# Variants of a minibinder against a DUF4873 domain-containing protein

The target was a DUF4873 domain-containing protein from Actinomycetes.

Target sequence: MHTPHVFGANGEIVGILFVELRAHQPEGTNNKILWVAKDGLGALHITARLEGSDTTATRTVNLGPSIVDLPAAGCWQMTLTWPGHSDTIAFRYR

Starting binder sequence: NLSPEEEKAEDRMLKIIFAWFLEIIKKAPKALALQFLKETIDVLKENLKKDPDDEAIAYILSVLEKAYEAVKNGSDEFDKIYDEFVASINQ

Predicted complex (target, then binder):
Amino acid sequence: MHTPHVFGANGEIVGILFVELRAHQPEGTNNKILWVAKDGLGALHITARLEGSDTTATRTVNLGPSIVDLPAAGCWQMTLTWPGHSDTIAFRYR
Amino acid sequence: NLSPEEEKAEDRMLKIIFAWFLEIIKKAPKALALQFLKETIDVLKENLKKDPDDEAIAYILSVLEKAYEAVKNGSDEFDKIYDEFVASINQ
Repeated sequence: MHTPHVFGANGEIVGILFVELRAHQPEGTNNKILWVAKDGLGALHITARLEGSDTTATRTVNLGPSIVDLPAAGCWQMTLTWPGHSDTIAFRYR
Repeated sequence: NLSPEEEKAEDRMLKIIFAWFLEIIKKAPKALALQFLKETIDVLKENLKKDPDDEAIAYILSVLEKAYEAVKNGSDEFDKIYDEFVASINQ
């Protein structure tokens, strides 16, 4: 099994996926994303917007392994900021 | 579903990503570095339970375990571990 990864649009960060992301995970499964930045440390601020909707969500996690739960299925466009850095990325939640 | 060539390219890219990770570990305060390493090691172990034949993940895990011990012990071995890992990317 190969572990999927998605690069940020600017190549400043990558998210490594260990499970299929879902709005409603079965018990015992979490929406874990391993965030690896090219540079920088600290809190990762996420502003997510659901494509085709005005729905938004904000999350603050740490760089590295984190759980990112979002309230709806669909493609989420994310603006990512961490101290001194920013990027954008998109993930589909089922 | 990947061809052998696609699989090799994916494994190389994972190694590049984990080289970025090790660069971050080197810059981080000791306590934070150990936390990130431990959490990431645990995630890779879970992945290997699902796919025990994933040689790239197994290798990366072994490298992170060595890095964890080097950071924990304040050892000069971290740079050697990093250099060997980077050398492996193109092999």

All structures and outcomes were computational predictions, and none was confirmed by experiment.

## 1. T to L at position 40

In helix 2 of the binder, T40 rested against target L34. The predicted effect of replacing it with leucine was unfavorable for binding. The variant could not be placed reliably on the target, possibly because leucine was too bulky for this site. The starting design remained the parent sequence, the best design so far and the basis for the next variant.

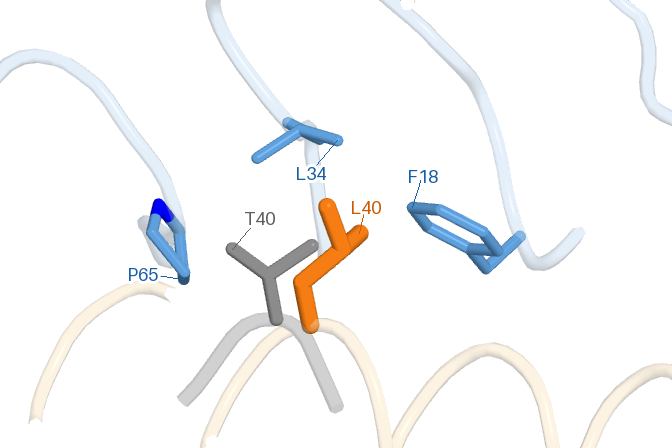
T to L at position 40 with target F18, L34 and P65, showing the old side chain in gray, the new one in orange and target residues in blue. The close-ups each come from a single predicted structure, whose polar contacts are dashed; the description keeps to bonds found in a majority of the models.

## 2. L to S at position 2

Binder L2, in the N-terminal loop, lay against target H2. Carrying serine there, the binder was predicted to bind like the parent sequence, which was retained. S2 made no persistent target contact, suggesting that the leucine had contributed little. Elsewhere, binder I24 gained contact with target A37, and binder T40 left target L34.

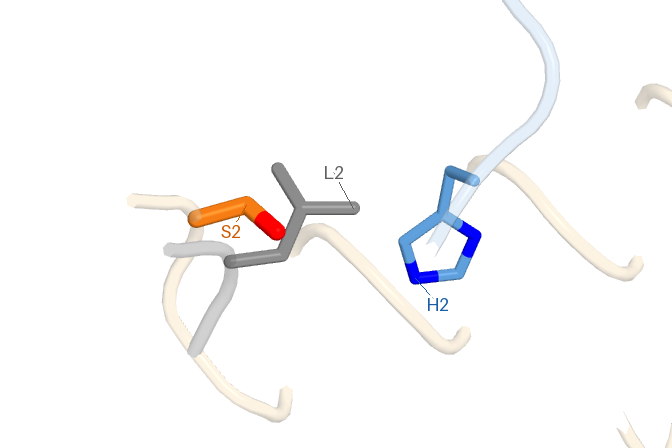
L to S at position 2, with target H2.

## 3. L to Y at position 2

The same leucine beside target H2 was next replaced with tyrosine. This variant matched the parent sequence in predicted binding and was not kept. Y2 only grazed target M1 and H2, again pointing to a peripheral position.

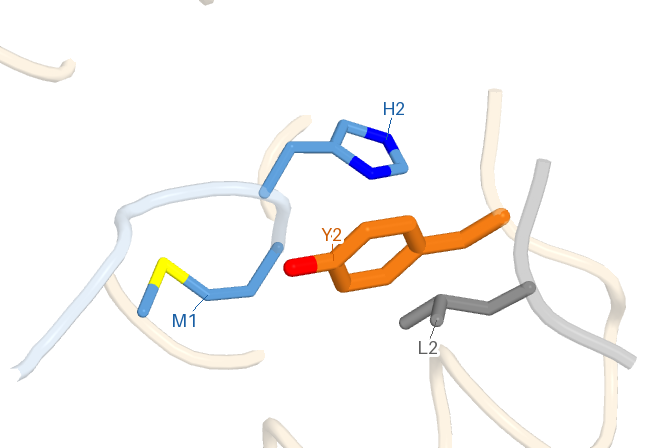
L to Y at position 2, with target M1 and H2.

## 4. E to H at position 7

Binder E7, in helix 1, also touched target H2. Modelled in complex with the target, the histidine variant seemed no different as a binder and was set aside. H7 brushed target M1 and H2, and the negative charge appeared dispensable.

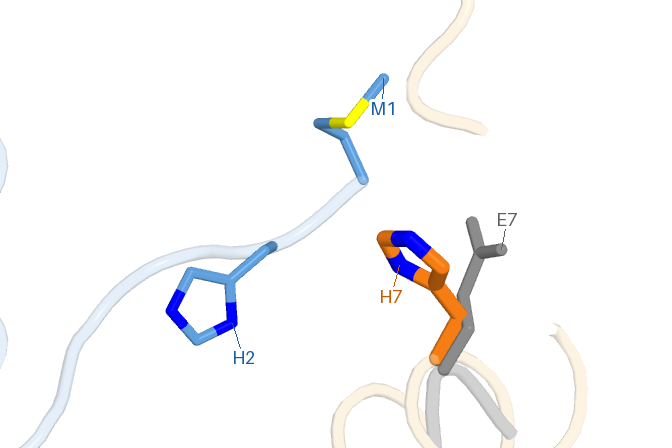
E to H at position 7, with target M1 and H2.

## 5. K to I at position 27

Binder K27, in helix 1, formed a salt bridge with target D39. With isoleucine in its place, predicted binding deteriorated, so lysine stayed. I27 had no stable partner on the target, and the lost charge pairing probably accounted for the decline.

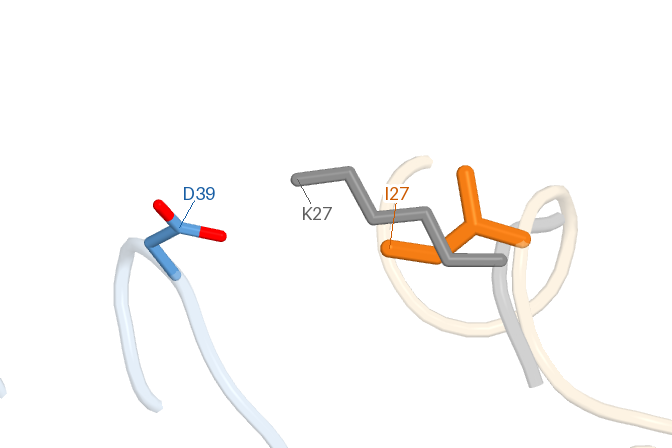
K to I at position 27, with target D39.

## 6. E to Y at position 10

Binder E10, in helix 1, hydrogen-bonded to target H5. The computed effect of tyrosine was neutral for binding, and the parent sequence stood. Y10 lay against target H2, T3 and H5 and hydrogen-bonded to the T3 backbone, which may have offset the loss of the original bond.

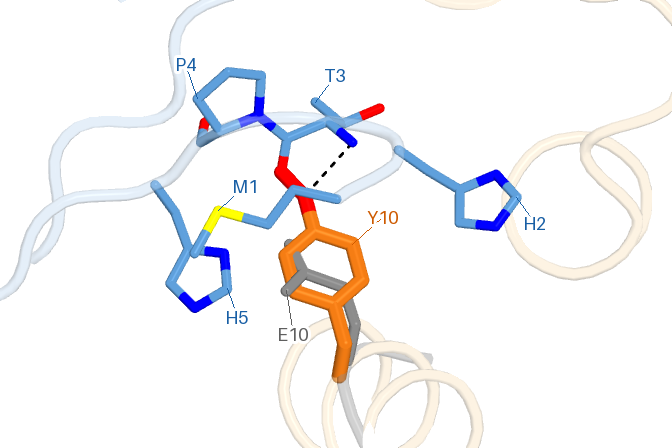
E to Y at position 10, with target M1 through H5.

## 7. D to Y at position 51

Binder D51, in the loop after helix 2, contacted target M1. Carrying tyrosine there, the binder was predicted to bind better than the parent sequence, and the replacement was carried forward. Y51 touched the same methionine, whose nonpolar side chain plausibly suited an aromatic ring better than a carboxylate.

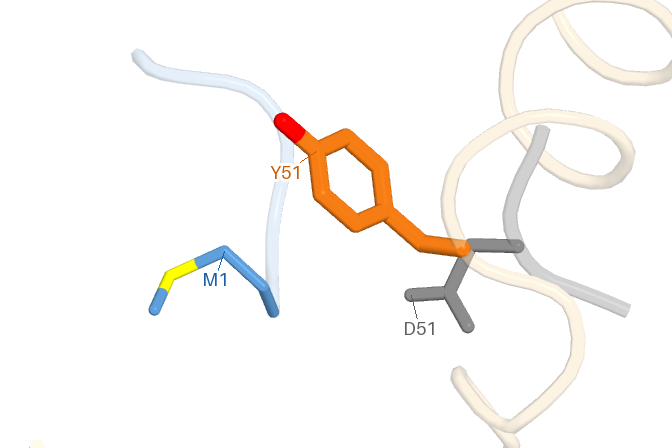
D to Y at position 51, with target M1.

## 8. I to K at position 17

Binder I17, in helix 1, sat on the target strand residues H5, F7, V14, I16 and V36. The lysine variant far outperformed the parent sequence in predicted binding and succeeded it.

K17 kept contact with target F7 and V14 and hydrogen-bonded to the backbone of G11 in a target loop. Lysine can lay its hydrocarbon stem on a nonpolar surface while its amine reaches a carbonyl, which probably suited this site. The binder also shifted, so the gain may not have been purely local. Its E10 and D11 gained hydrogen bonds to target H5 and the M1 backbone, respectively, while its W20 left target F7 and V36.

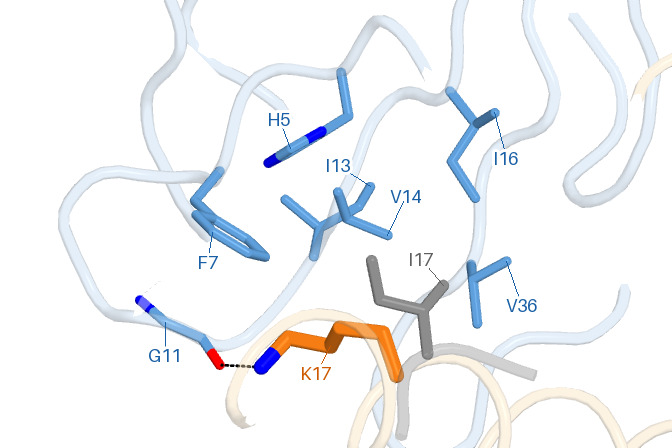
I to K at position 17, with target residues including F7, G11 and V14.

## 9. L to I at position 14

In the new parent sequence, L14 of helix 1 touched target M1, T3, H5, F7 and I16. Modelled with the target, the isoleucine variant seemed a far weaker binder and was discarded. I14 reached target V14 but lost T3 and I16, and binder D54 lost a hydrogen bond to target H2. Because the two side chains are isomers, shape was the likely cause, with branching close to the backbone fitting poorly.

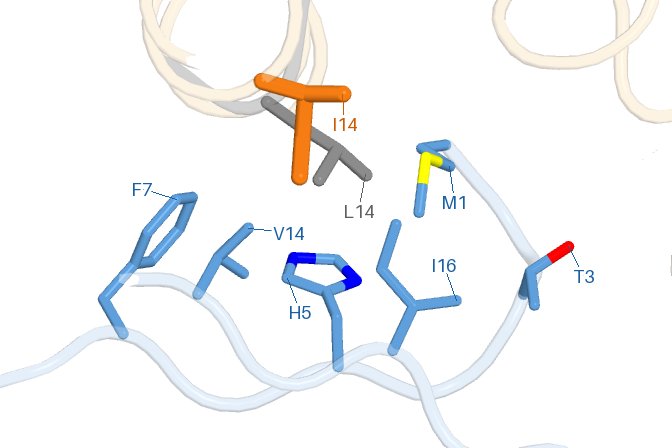
L to I at position 14, with target M1, T3, H5, F7, V14 and I16.

## 10. I to K at position 24

Binder I24, in helix 1, rested on the target loop residues G40 and L41. With lysine there, predicted binding deteriorated sharply, and the variant was dropped. K24 still touched target L41 and hydrogen-bonded to the L63 backbone, but distant contacts disappeared, including binder L14 with target T3 and the bond from binder N47 to the target H2 backbone. Accommodating the lysine may have cost more than its new bond returned.

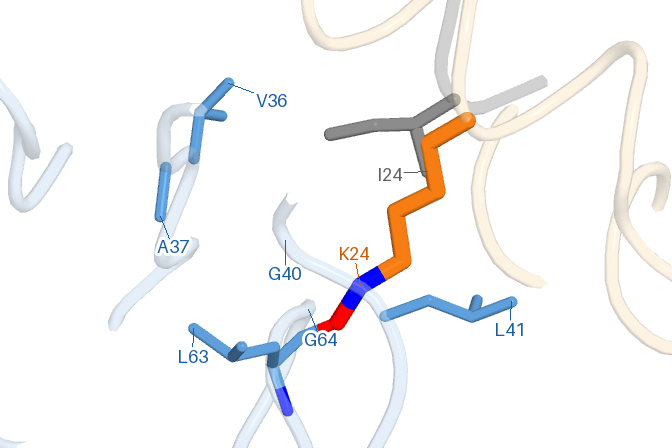
I to K at position 24, with target residues including G40, L41 and L63.

## 11. F to N at position 21 and V to T at position 43

Binder F21, in helix 1, contacted target L34 and V36, while binder V43, in helix 2, contacted target F18. The predicted effect of the two polar replacements together was neutral for binding, and neither was kept.

In a shifted pose, N21 touched target V36 and hydrogen-bonded to the backbone of A37 and G40. Binder T43 hydrogen-bonded to target K32 and touched L34 and P65. New polar bonds may have balanced lost nonpolar contact, but the individual effects could not be separated.

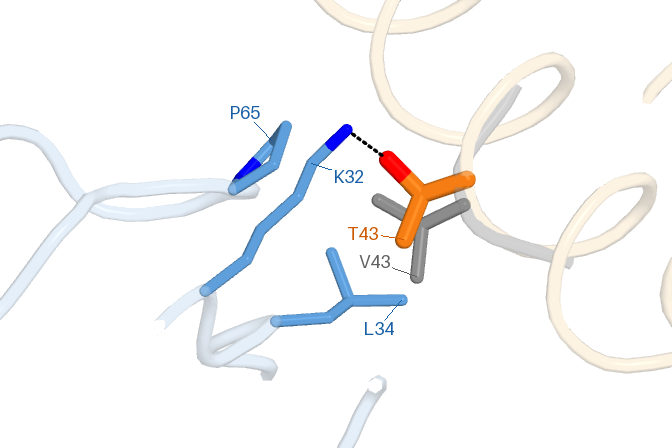
V to T at position 43, with target K32, L34 and P65 and the old binder superimposed on the new pose.

## 12. Y to L at position 51

By this stage, binder Y51 lay against target H2. Carrying leucine instead, the binder was expected to bind like the parent sequence, so tyrosine stayed. The pose moved, and L51 met target M1 and T3. The earlier gain over aspartate may therefore have reflected an uncharged, largely nonpolar side chain more than the ring itself.

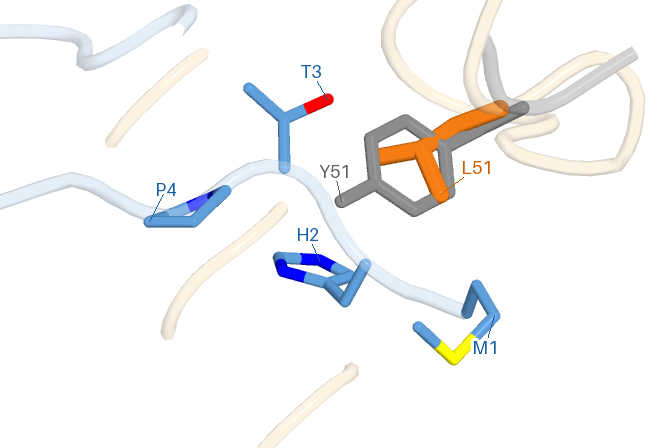
Y to L at position 51, with target M1 through P4 and the old binder superimposed on the new pose.

## 13. A to Y at position 28

Binder A28, in the loop after helix 1, touched target L41. The tyrosine variant underperformed the parent sequence in predicted binding and was not retained. Y28 also touched L41, so the contacts did not explain the decline.

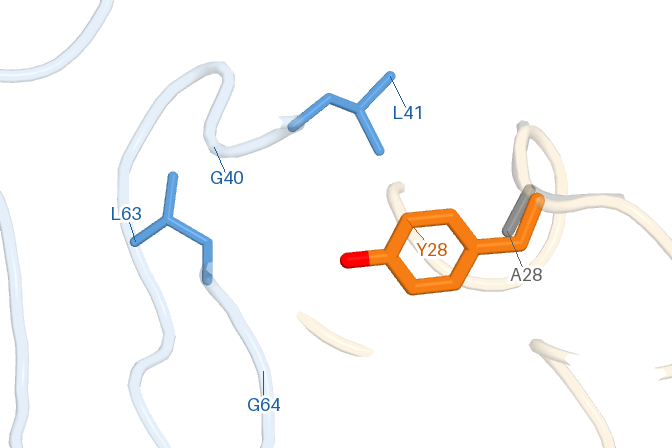
A to Y at position 28, with target G40, L41, L63 and G64.

## 14. L to Q at position 14

Binder L14, in contact with target M1, T3, H5, F7 and I16, was this time replaced with glutamine. The modelled variant seemed a far weaker binder and was rejected. No dependable binding arrangement emerged. An amide was probably a poor match for this largely nonpolar patch, and together with the isoleucine result, this suggested that both shape and hydrophobicity mattered.

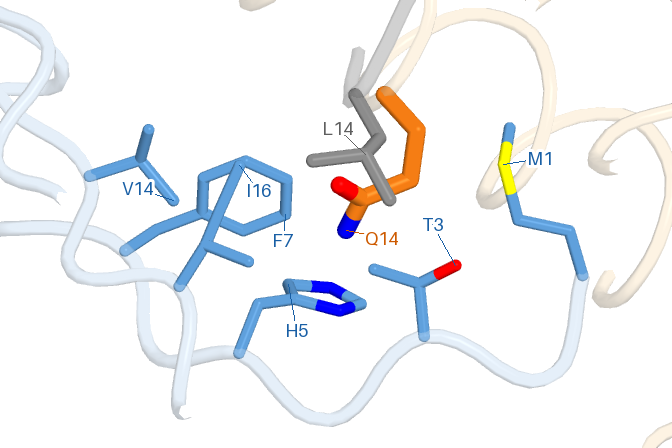
L to Q at position 14, superimposed on the earlier design's pose, with target M1, T3, H5, F7, V14 and I16.

## 15. V to F at position 43

Binder V43 had target F18 as its partner. With phenylalanine in its place, predicted binding improved, and the variant became the parent sequence. F43 spread across target T3, I16, L17 and F18, although binder E39 lost contact with target F18. The larger ring likely covered nonpolar surface beyond the reach of valine.

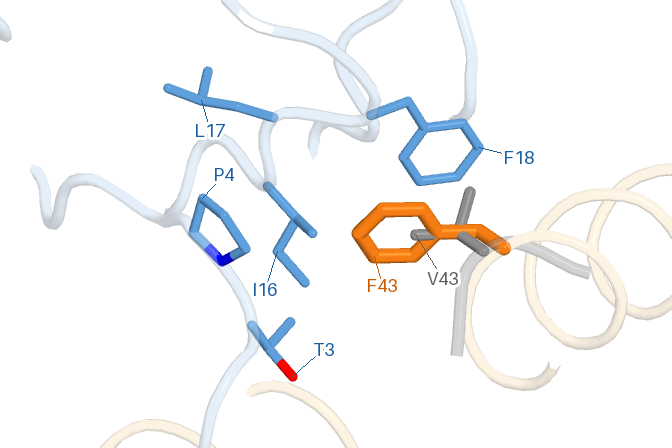
V to F at position 43, with target T3, P4, I16, L17 and F18.

## 16. I to E at position 24 and F to K at position 36

Binder I24 touched target G40, and binder F36, in helix 2, lay on target G64 and P65. The computed effect of the paired replacements was favorable for binding, and both were carried forward.

The binder repositioned, with K36 touching target L41 and hydrogen-bonding to the backbone of L41 and L63. Binder E24 contacted target D39 and L41, bringing like charges together at D39. The backbone bonds may have outweighed that repulsion, but neither replacement was tested alone, so the gain could be assigned only to the pair.

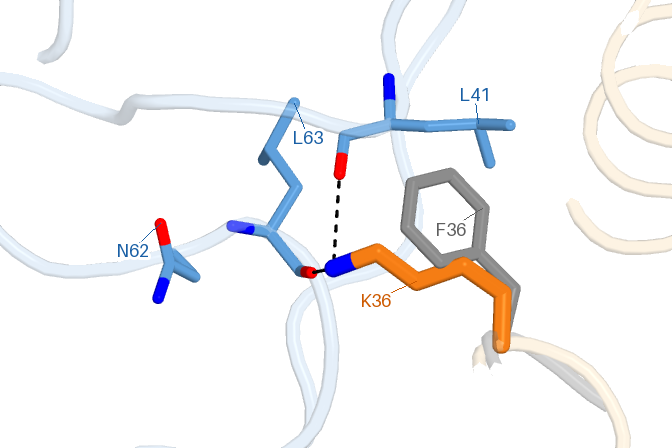
F to K at position 36, with target L41, N62 and L63 and the old binder superimposed on the new pose.

## 17. M to A at position 13

Binder M13, in helix 1, leaned on target F7. Carrying alanine there, the binder was predicted to bind like the parent sequence, which was kept. A13 still reached F7, suggesting that the rest of the methionine side chain added little.

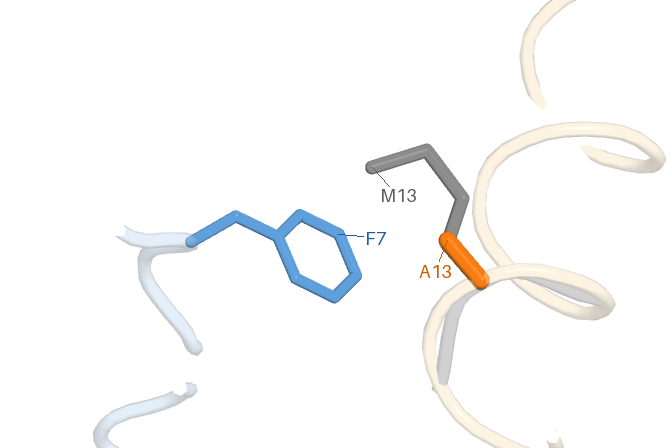
M to A at position 13, with target F7.

## Final design and target preferences

The best design ranked far above the start in predicted binding and had a confidently modelled interface. It carried I to K at position 17, I to E at position 24, F to K at position 36, V to F at position 43 and D to Y at position 51.

Final binder sequence: NLSPEEEKAEDRMLKIKFAWFLEEIKKAPKALALQKLKETIDFLKENLKKYPDDEAIAYILSVLEKAYEAVKNGSDEFDKIYDEFVASINQ

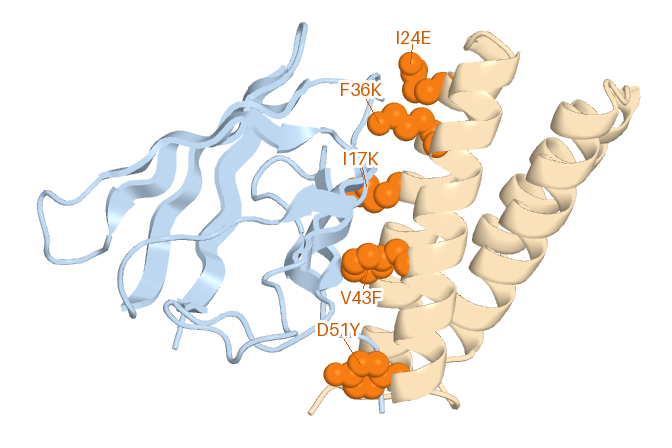
The whole final complex, with the target in pale blue, the binder in pale orange and side chains that differ from the start as orange spheres.

The predictions favored nonpolar coverage of the target's strands, bordered by hydrogen bonds to the backbone of its loops. On the binder, this meant leucine at position 14 against target V14 and I16, and a large aromatic residue at position 43, ultimately spanning target I16 to F18, K32 to L34 and P65. Lysine was strongly favored at position 17, where it crossed target F7 and V14 to reach G11. Lysine at position 36, bonded to target L41 and L63, was favored in combination with glutamate at position 24. At position 51, tyrosine or leucine suited the target's N terminus, while positions 2, 7, 10 and 13 tolerated the replacements tried.

The predictions weighed most heavily against isoleucine or glutamine at binder position 14 and lysine at position 24. They also disfavored the bulkier tyrosine at position 28 and leucine at position 40, as well as isoleucine at position 27, where lysine had paired with target D39 in the starting pose.